# A nanobody at the tryptophan of an ANTAR domain protein

A tryptophan, projecting its broad indole ring from a helix, was the most distinctive residue of this site on an ANTAR domain-containing protein from Mycobacteroides. Nearby lay a short strand and a rim of charged side chains. The binder was a 126-residue nanobody, numbered here sequentially rather than by an antibody convention. All structures and binding outcomes came from computational prediction, and none was measured in an experiment.

Target sequence: MATPAEHLLAMKVLAARPVRDADDALILLQHLNIRTTDAVWEIVGRYFTDTVISDRSRLFVDDILGRAIRV

Starting nanobody: QVQLQESGGGLVQAGGSLTLSCAVSGLISRVFGVGWFRQAPGKEREFVAAIRLPGGRTYYTDSVKGRFTISRDNAKNTVFLQMNSLKPEDTAVYYCAASERIGTKPLTKESDYAYWGQGTQVTVSS

The two are predicted to dock like this:
């Protein structure tokens, strides 16, 4: 079952804009209580039929999870 | 660069079992799926099984369902194909392959995979 928060996180991760998306994605990670990269990618994989994840998106996810965990 | 190394192939009698391993190294953060394909002499390479690394969803070709199991060891970046109840028609070179793709579409086509191993021979005698 898709949720609006999960769908929005997936879109922010694929866009991976360092300033605009980073703060929004951090809020979504905290709201969804997501702690691992695997959980982020599982969510992303629900909302797209078929895509290739860019290096920018991978680095974006590592960065925002690092911030979320280091409160 | 992602490198894949298959191991575990060999000669086995019909009804027997083998476990194939696929060790994934290099830029493993690019890998979101691993699949097994096989090619029998004189035939086109065909899909056998795949696992998506996020979430662990699996896919199998019909002829191996119930006999083969794909799994992963998260700690060792290794994917396994457990092959039980082997038949002579399972004789083939088995290739593991890695995909950078994420999504809901099953990873059953060769074009879904960017990186390929060298292959390991499985021979099932009667």
């Amino acid at each position: 079952m898709a949720t609006p928060a999960e769908h929005l996180l997936a879109m922010k991760v694929l866009a991976a804009r360092p300033v605009r998306d980073a703060d929004d994605a951090l809020i979504l990670l905290q709201h969804l209580n997501i702690r691992t990269t695997d959980a982020v990618w599982e969510i992303v994989g629900r909302y797209f039929t078929d895509t290739v994840i860019s290096d920018r998106s991978r680095l974006f996810v590592d960065d925002i999870l690092g911030r979320a965990i280091r409160v | 660069q992602v490198q894949l190394q298959e191991s575990g192939g060999g000669l086995v009698q019909a009804g027997g079992s083998l476990t194939l391993s696929c060790a994934v190294s290099g830029l493993i953060s690019r890998v979101f799926g691993v699949g097994w394909f096989r090619q029998a002499p004189g035939k086109e390479r065909e899909f056998v099984a795949a696992i998506r690394l996020p979430g662990g969803r699996t896919y199998y070709t019909d002829s191996v369902k119930g006999r083969f199991t794909i799994s992963r060891d998260n700690a060792k970046n290794t994917v396994f194909l457990q092959m039980n109840s082997l038949k002579p028609e399972d004789t083939a070179v088995y290739y593991c392959a890695a995909s950078e793709r994420i999504g809901t579409k099953p990873l059953t086509k060769e074009s879904d995979y960017a990186y390929w191993g060298q292959g390991t021979q499985v021979t099932v005698s009667s």

At the outset, the nanobody's CDR3 loop ran along the target's Phe48 to Ile53 segment, CDR1 reached toward target Asp55 and Arg58, and all three CDR loops touched the tryptophan, Trp41. Each variant was made from, and compared with, the incumbent, the best design up to that point. Substitutions always refer to the nanobody.

## CDR1 and CDR3 beside Trp41

F32L replaced a CDR1 phenylalanine that rested against target Trp41 and Ile53. Predicted affinity was higher, and this variant became the incumbent. Leu32 kept only the Ile53 contact, and binder Arg30 stopped leaning on target Arg58. Leucine preserved the hydrophobic character of the position, but the contacts did not explain the gain.

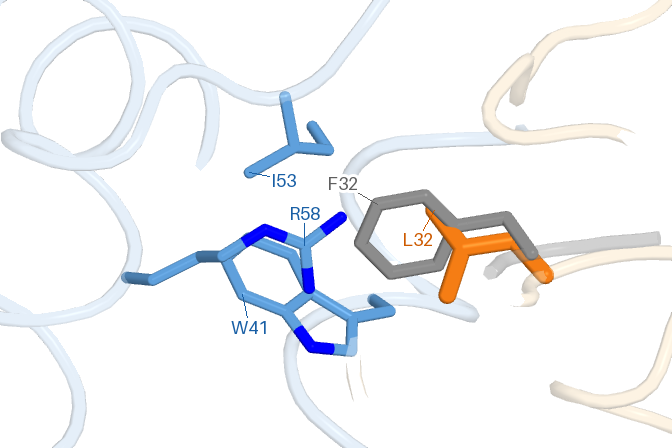
F32L beside target Trp41, Ile53 and Arg58, with the old side chain gray, the new one orange and target residues blue. Each close-up shows one of several predicted models, with close polar atoms joined by dashes; the discussion ignores those that don't recur across predictions.

L32F/S99D/I102V altered the leucine against target Ile53, a serine with no steady target contact, and a CDR3 isoleucine that lay against target Trp41, Gly45, Thr51 and Ile53. The combination had lower predicted affinity. Phe32 regained Trp41 and Asp99 made no lasting contact, while Val102 touched Val44, Gly45 and Ile53 but missed Trp41. Binder Ser29 and Thr104 lost backbone hydrogen bonds to Arg58 and Gly45, respectively. The shorter valine may have seated the loop differently, though its effect was not isolated.

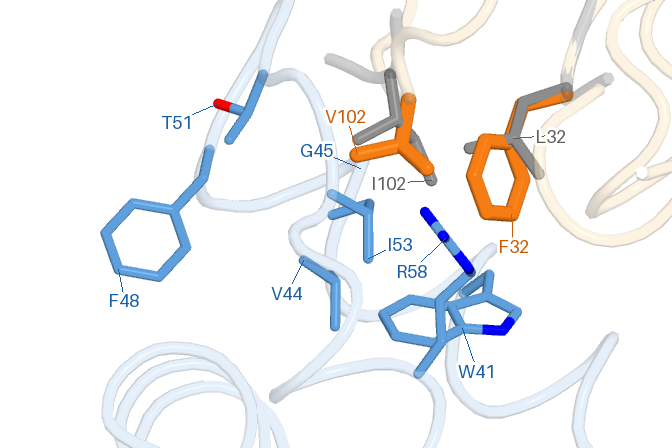
I102V and L32F among target Trp41, Val44, Gly45, Thr51 and Ile53.

I102R changed only that isoleucine, whose backbone also hydrogen-bonded to the backbone of target Thr51. Predicted affinity was far lower, and the nanobody could not be placed with confidence. A long, charged arginine was probably ill suited to the largely nonpolar recess between helix and strand.

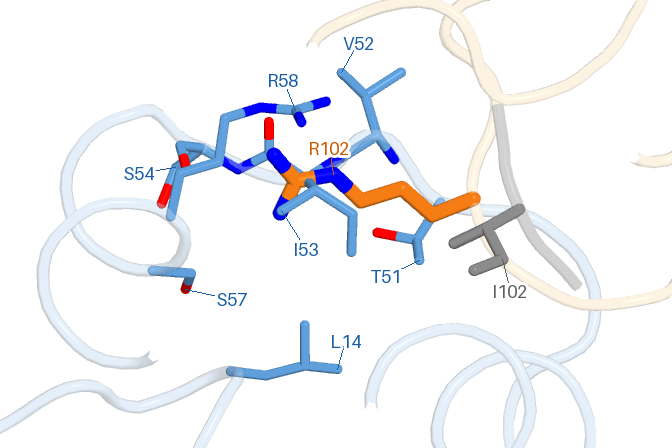
I102R, overlaid on the earlier design's pose, near target Thr51, Val52 and Ile53.

## The CDR2 and CDR1 flanks

In CDR2, P54I removed a proline that sat against target Trp41 and Glu42. The result was lower predicted affinity. Ile54 kept both contacts and added Asp38, but binder Thr104 in CDR3 lost its hold on target Gly45, Arg46 and Phe48. Proline restricts the backbone, and its compact ring may have helped the neighbouring loops settle together.

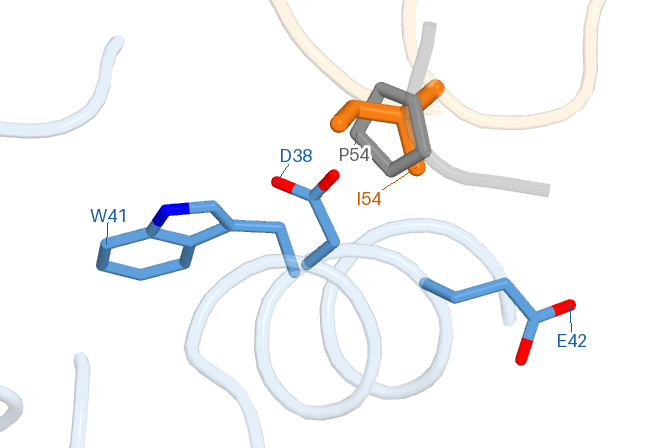
P54I facing target Asp38, Trp41 and Glu42.

R30W/L32V/P54N replaced an arginine salt-bridged to target Asp55 and close to Arg58, the leucine on Ile53, and the proline on Trp41 and Glu42. Predicted affinity fell steeply, and no reliable binding arrangement emerged. Losing a charge pair while trimming nonpolar surface could have been responsible, but the substitutions could not be judged separately.

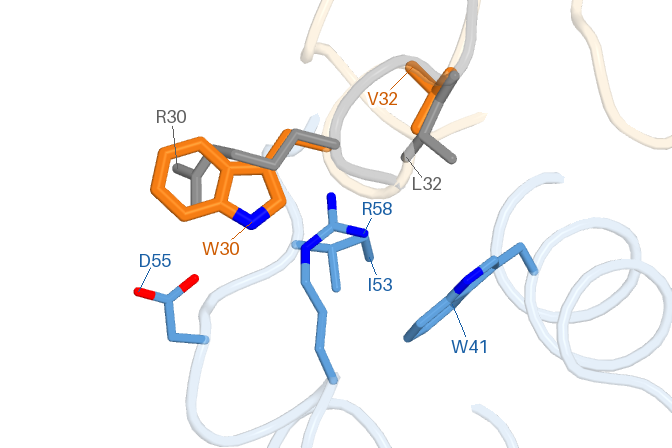
R30W and L32V, overlaid on the earlier design's pose, near target Trp41, Ile53, Asp55 and Arg58.

## CDR3 along the target strand

E100D shortened a glutamate that only grazed target Thr51, Val52 and Ile53. Predicted affinity was essentially unchanged, and the F32L design remained the incumbent. Asp100 lay against Val52 and formed a backbone hydrogen bond with Ile53, while binder Arg30 returned to Arg58. These gains may have been offset as binder Lys76 lost a salt bridge to target Asp38 and Ile102 lost side-chain contact with Thr51.

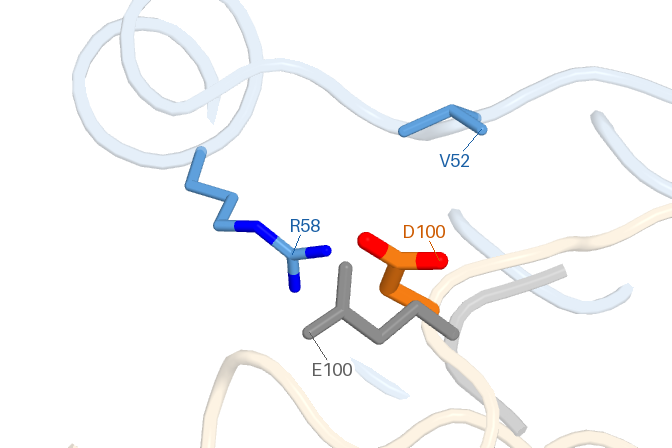
E100D with target Val52 and Arg58.

G103T added a side chain where the binder's glycine skimmed target Gly45, Phe48, Thr49 and Asp50. Predicted affinity was much lower, with no dependable model of the complex. Glycine takes little room and permits backbone angles that a β-branched threonine resists, and either property could have mattered at this close approach.

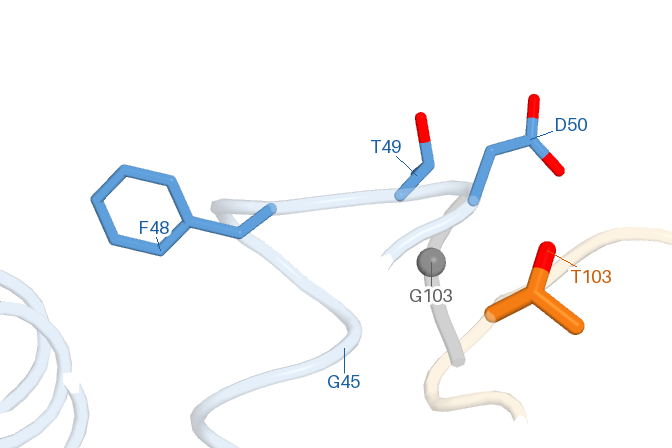
G103T beside target Gly45, Phe48, Thr49 and Asp50.

L32F/E100D/I102N exchanged the leucine on target Ile53, the glutamate brushing the strand, and the isoleucine between Trp41, Gly45, Thr51 and Ile53. Predicted affinity rose, and all three substitutions passed into the new incumbent.

Phe32 now spanned Trp41, Ile53 and Arg58, and Asp100 made its backbone bond with Ile53. Asn102 kept the contacts with Trp41 and Ile53 and the backbone bond with Thr51, while its side chain hydrogen-bonded to the backbone of Trp41. Binder Ser29 gained a hydrogen bond to Arg58, although Pro54, Arg101 and Thr104 each gave up some contact. A small neutral amide can satisfy a backbone polar group in a tight space, which offered a plausible explanation. However, I102N was never tried alone, E100D had been neutral by itself, and leucine had earlier outperformed Phe32, so the gain could be assigned only to the combination.

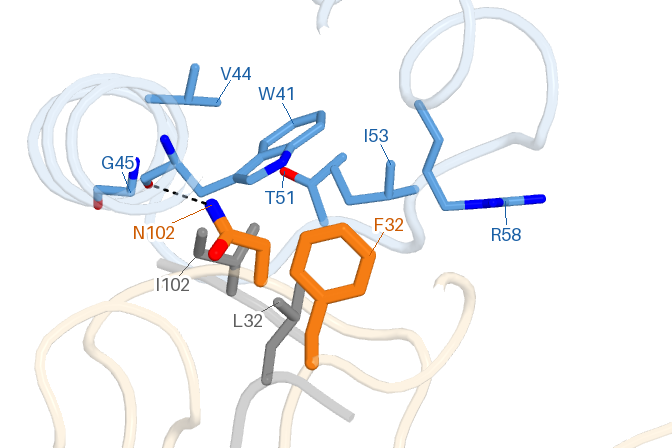
I102N and L32F with target Trp41, Thr51, Ile53 and Arg58.

## The Arg58 edge and the recess under CDR3

S29N replaced the CDR1 serine that hydrogen-bonded to target Arg58. There was no appreciable change in predicted affinity, and the serine was retained. Asn29 made only glancing contact with the arginine, suggesting that this peripheral hydrogen bond contributed little.

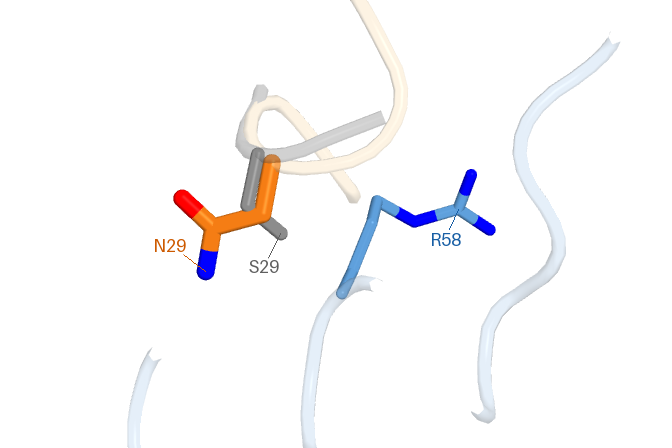
S29N next to target Arg58.

N102Y put an aromatic ring in place of the asparagine that bonded to the backbone of target Trp41 and touched Ile53. Predicted affinity dropped sharply, and the nanobody's position became uncertain. Tyrosine was probably too large for a space that had accommodated isoleucine and asparagine.

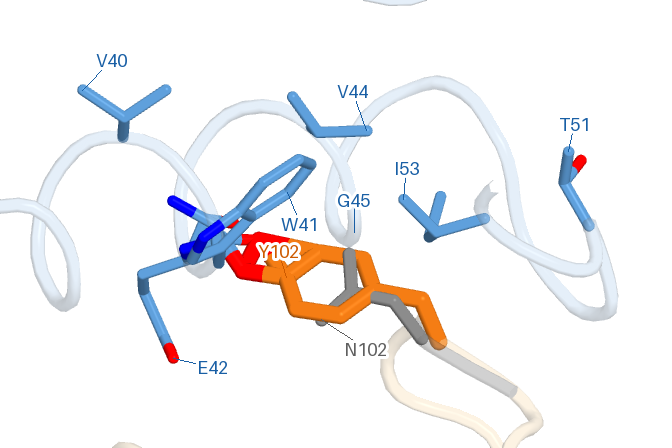
N102Y among target Trp41, Val44, Gly45, Thr51 and Ile53.

G55W/N102K/T104I changed a CDR2 glycine lightly touching target Glu42, the asparagine against Trp41 and Ile53, and a threonine whose backbone bonded to Thr49. This variant was far lower in predicted affinity and yielded no trustworthy complex. Lysine at 102 recalled the long, charged arginine tried earlier, but the bulky tryptophan or the isoleucine could also have contributed.

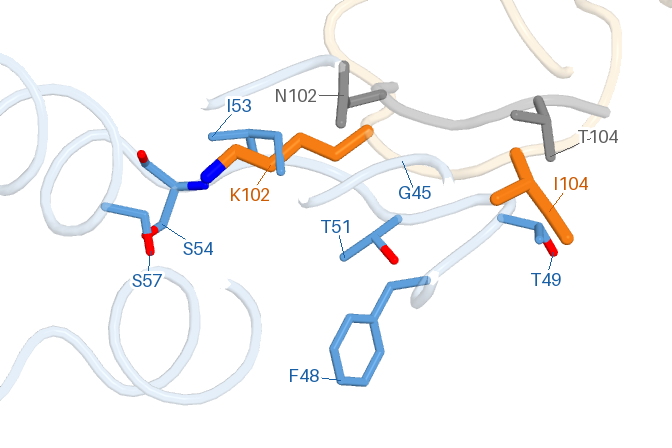
N102K and T104I, overlaid on the earlier design's pose, near target Gly45, Thr49, Thr51 and Ile53.

N102P acted on a residue that bonded to target Trp41 through its side chain and to Thr51 through its backbone. A large fall in predicted affinity followed, without a well-defined binding mode. Proline has neither a side-chain amide nor a backbone NH, and it probably disrupted pairing with the target strand.

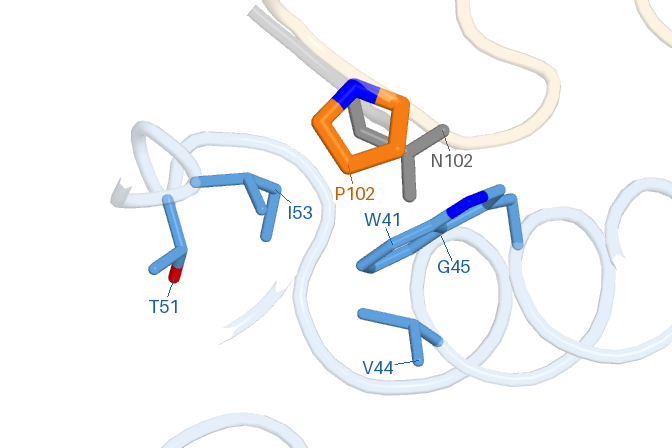
N102P with target Trp41, Gly45, Thr51 and Ile53.

R52Q/R101H/N102S replaced a CDR2 arginine that grazed target Thr49, a CDR3 arginine that paired with Asp50 and lay on Val52, and the asparagine at Trp41. Predicted affinity was much lower, and the modelled docking was unreliable. Histidine, shorter and mostly neutral, would be a poor partner for Asp50, and serine might underfill the recess. Neither explanation was tested alone.

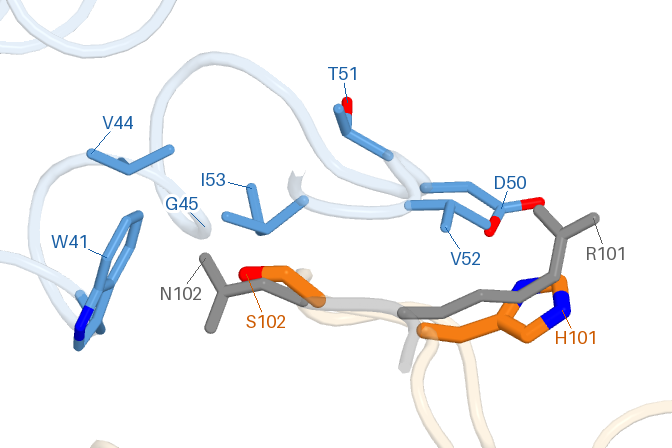
N102S and R101H near target Trp41, Asp50, Thr51, Val52 and Ile53.

N102T offered a hydroxyl in place of the amide bonded to the backbone of target Trp41. It lowered predicted affinity greatly, leaving the complex poorly defined. Being small and polar was apparently insufficient: threonine probably lacked both asparagine's hydrogen-bonding reach and isoleucine's nonpolar bulk.

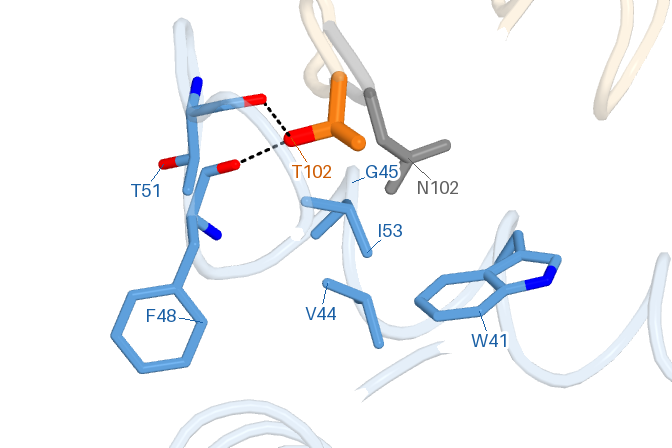
N102T among target Trp41, Val44, Gly45, Thr51 and Ile53.

## Around the Trp41 patch

F32K introduced a charge where the binder's phenyl ring lay across target Trp41, Ile53 and Arg58. Predicted affinity was lower. Lys32 touched only Trp41, and binder Asp100 lost its backbone bond with Ile53, although binder Pro54 and Lys76 picked up contacts with Glu42 and Asp38, respectively. Both phenylalanine and leucine had covered Ile53, so a hydrophobic side chain seemed a better match, especially with the positive Arg58 nearby.

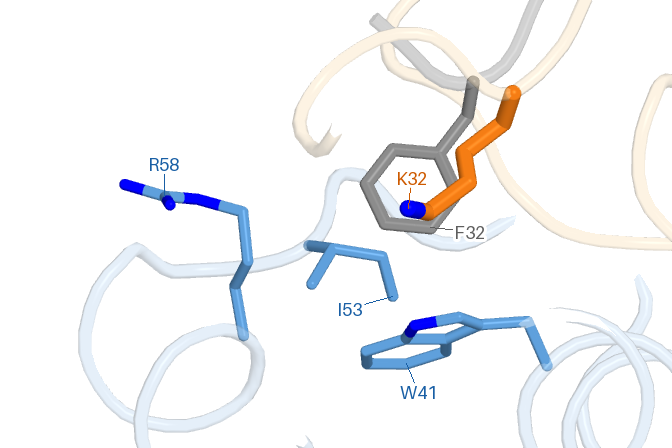
F32K beside target Trp41, Ile53 and Arg58.

S29T/P54F/N102D altered the serine bonded to target Arg58, the proline on Trp41, and the asparagine bonded to that tryptophan's backbone. Predicted affinity came out far lower, and no convincing placement was found. Aspartate resembles asparagine in shape but would bring a charge into the recess and cannot donate a hydrogen bond to a backbone carbonyl. The enlargement at position 54 was another possible cause.

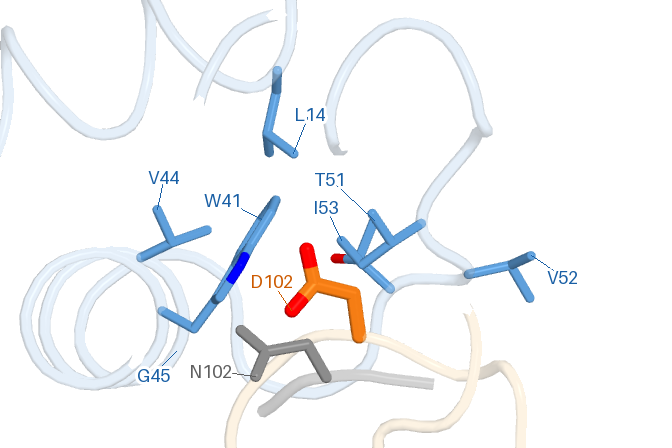
N102D, overlaid on the earlier design's pose, near target Trp41, Gly45, Thr51 and Ile53.

G55L enlarged the CDR2 glycine that just reached target Glu42. Here predicted affinity declined. Leu55 lay against Glu42, while the adjacent binder Pro54 left Trp41 for Asp38. The added bulk appeared to displace the loop, trading contact with an aromatic ring for less suitable contact with acidic residues.

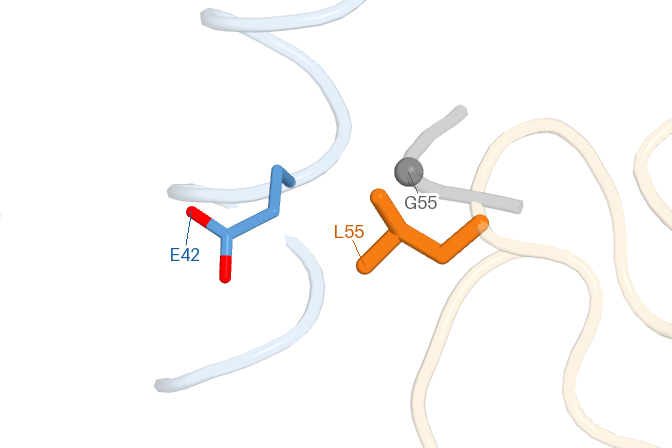
G55L next to target Glu42.

S29Q/R30W/N102L replaced the serine at target Arg58, the arginine paired with Asp55, and the asparagine against Trp41 and Ile53. The variant had much lower predicted affinity and no credible bound arrangement. It removed the groups responsible for both the Asp55 salt bridge and the hydrogen bond to Trp41. Since isoleucine had been tolerated at 102, leucine's hydrophobicity alone was an unlikely explanation.

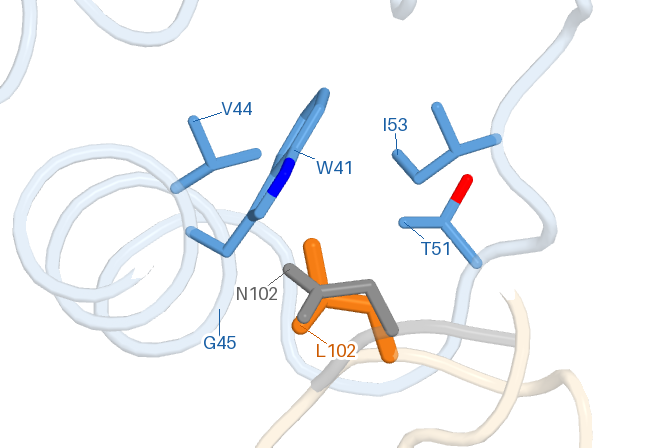
N102L among target Trp41, Val44, Gly45, Thr51 and Ile53.

## The assembled interface

The best design was the L32F/E100D/I102N variant. With Phe32 restored, it differed from the start only by E100D/I102N. Its predicted affinity was far higher than that of the starting nanobody, and its modelled interface was moderately confident.

Final nanobody: QVQLQESGGGLVQAGGSLTLSCAVSGLISRVFGVGWFRQAPGKEREFVAAIRLPGGRTYYTDSVKGRFTISRDNAKNTVFLQMNSLKPEDTAVYYCAASDRNGTKPLTKESDYAYWGQGTQVTVSS

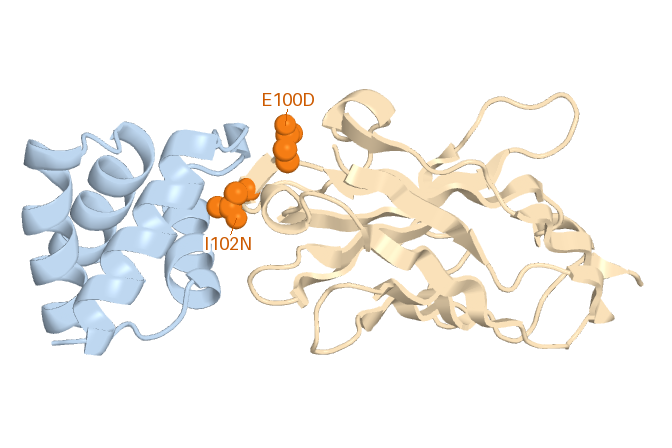
The whole final complex, with the target pale blue, the binder pale orange and the side chains that differ from the start as orange spheres.

The predictions favored a binder that covered target Trp41 and Ile53 while pairing its CDR3 backbone with target Thr49, Thr51 and Ile53, through binder positions 100, 102, 104 and 105. Position 102 called for a close fit. Asparagine served in the best design and isoleucine was workable, whereas arginine, tyrosine, proline and threonine each sharply lowered predicted affinity. Beside it, the models preferred glycine at 103.

On the flanks, they favored hydrophobic phenylalanine or leucine at binder position 32, depending on the rest of the design, and compact proline and glycine at 54 and 55. Binder Arg30 and Arg101 supplied salt bridges to target Asp55 and Asp50, although their individual worth was never isolated. Positions 29 and 100 tolerated conservative changes. The features to avoid, by these predictions, were charge or excess bulk in the recess, lysine over the hydrophobic patch, and larger CDR2 side chains that added local contacts at the expense of existing ones.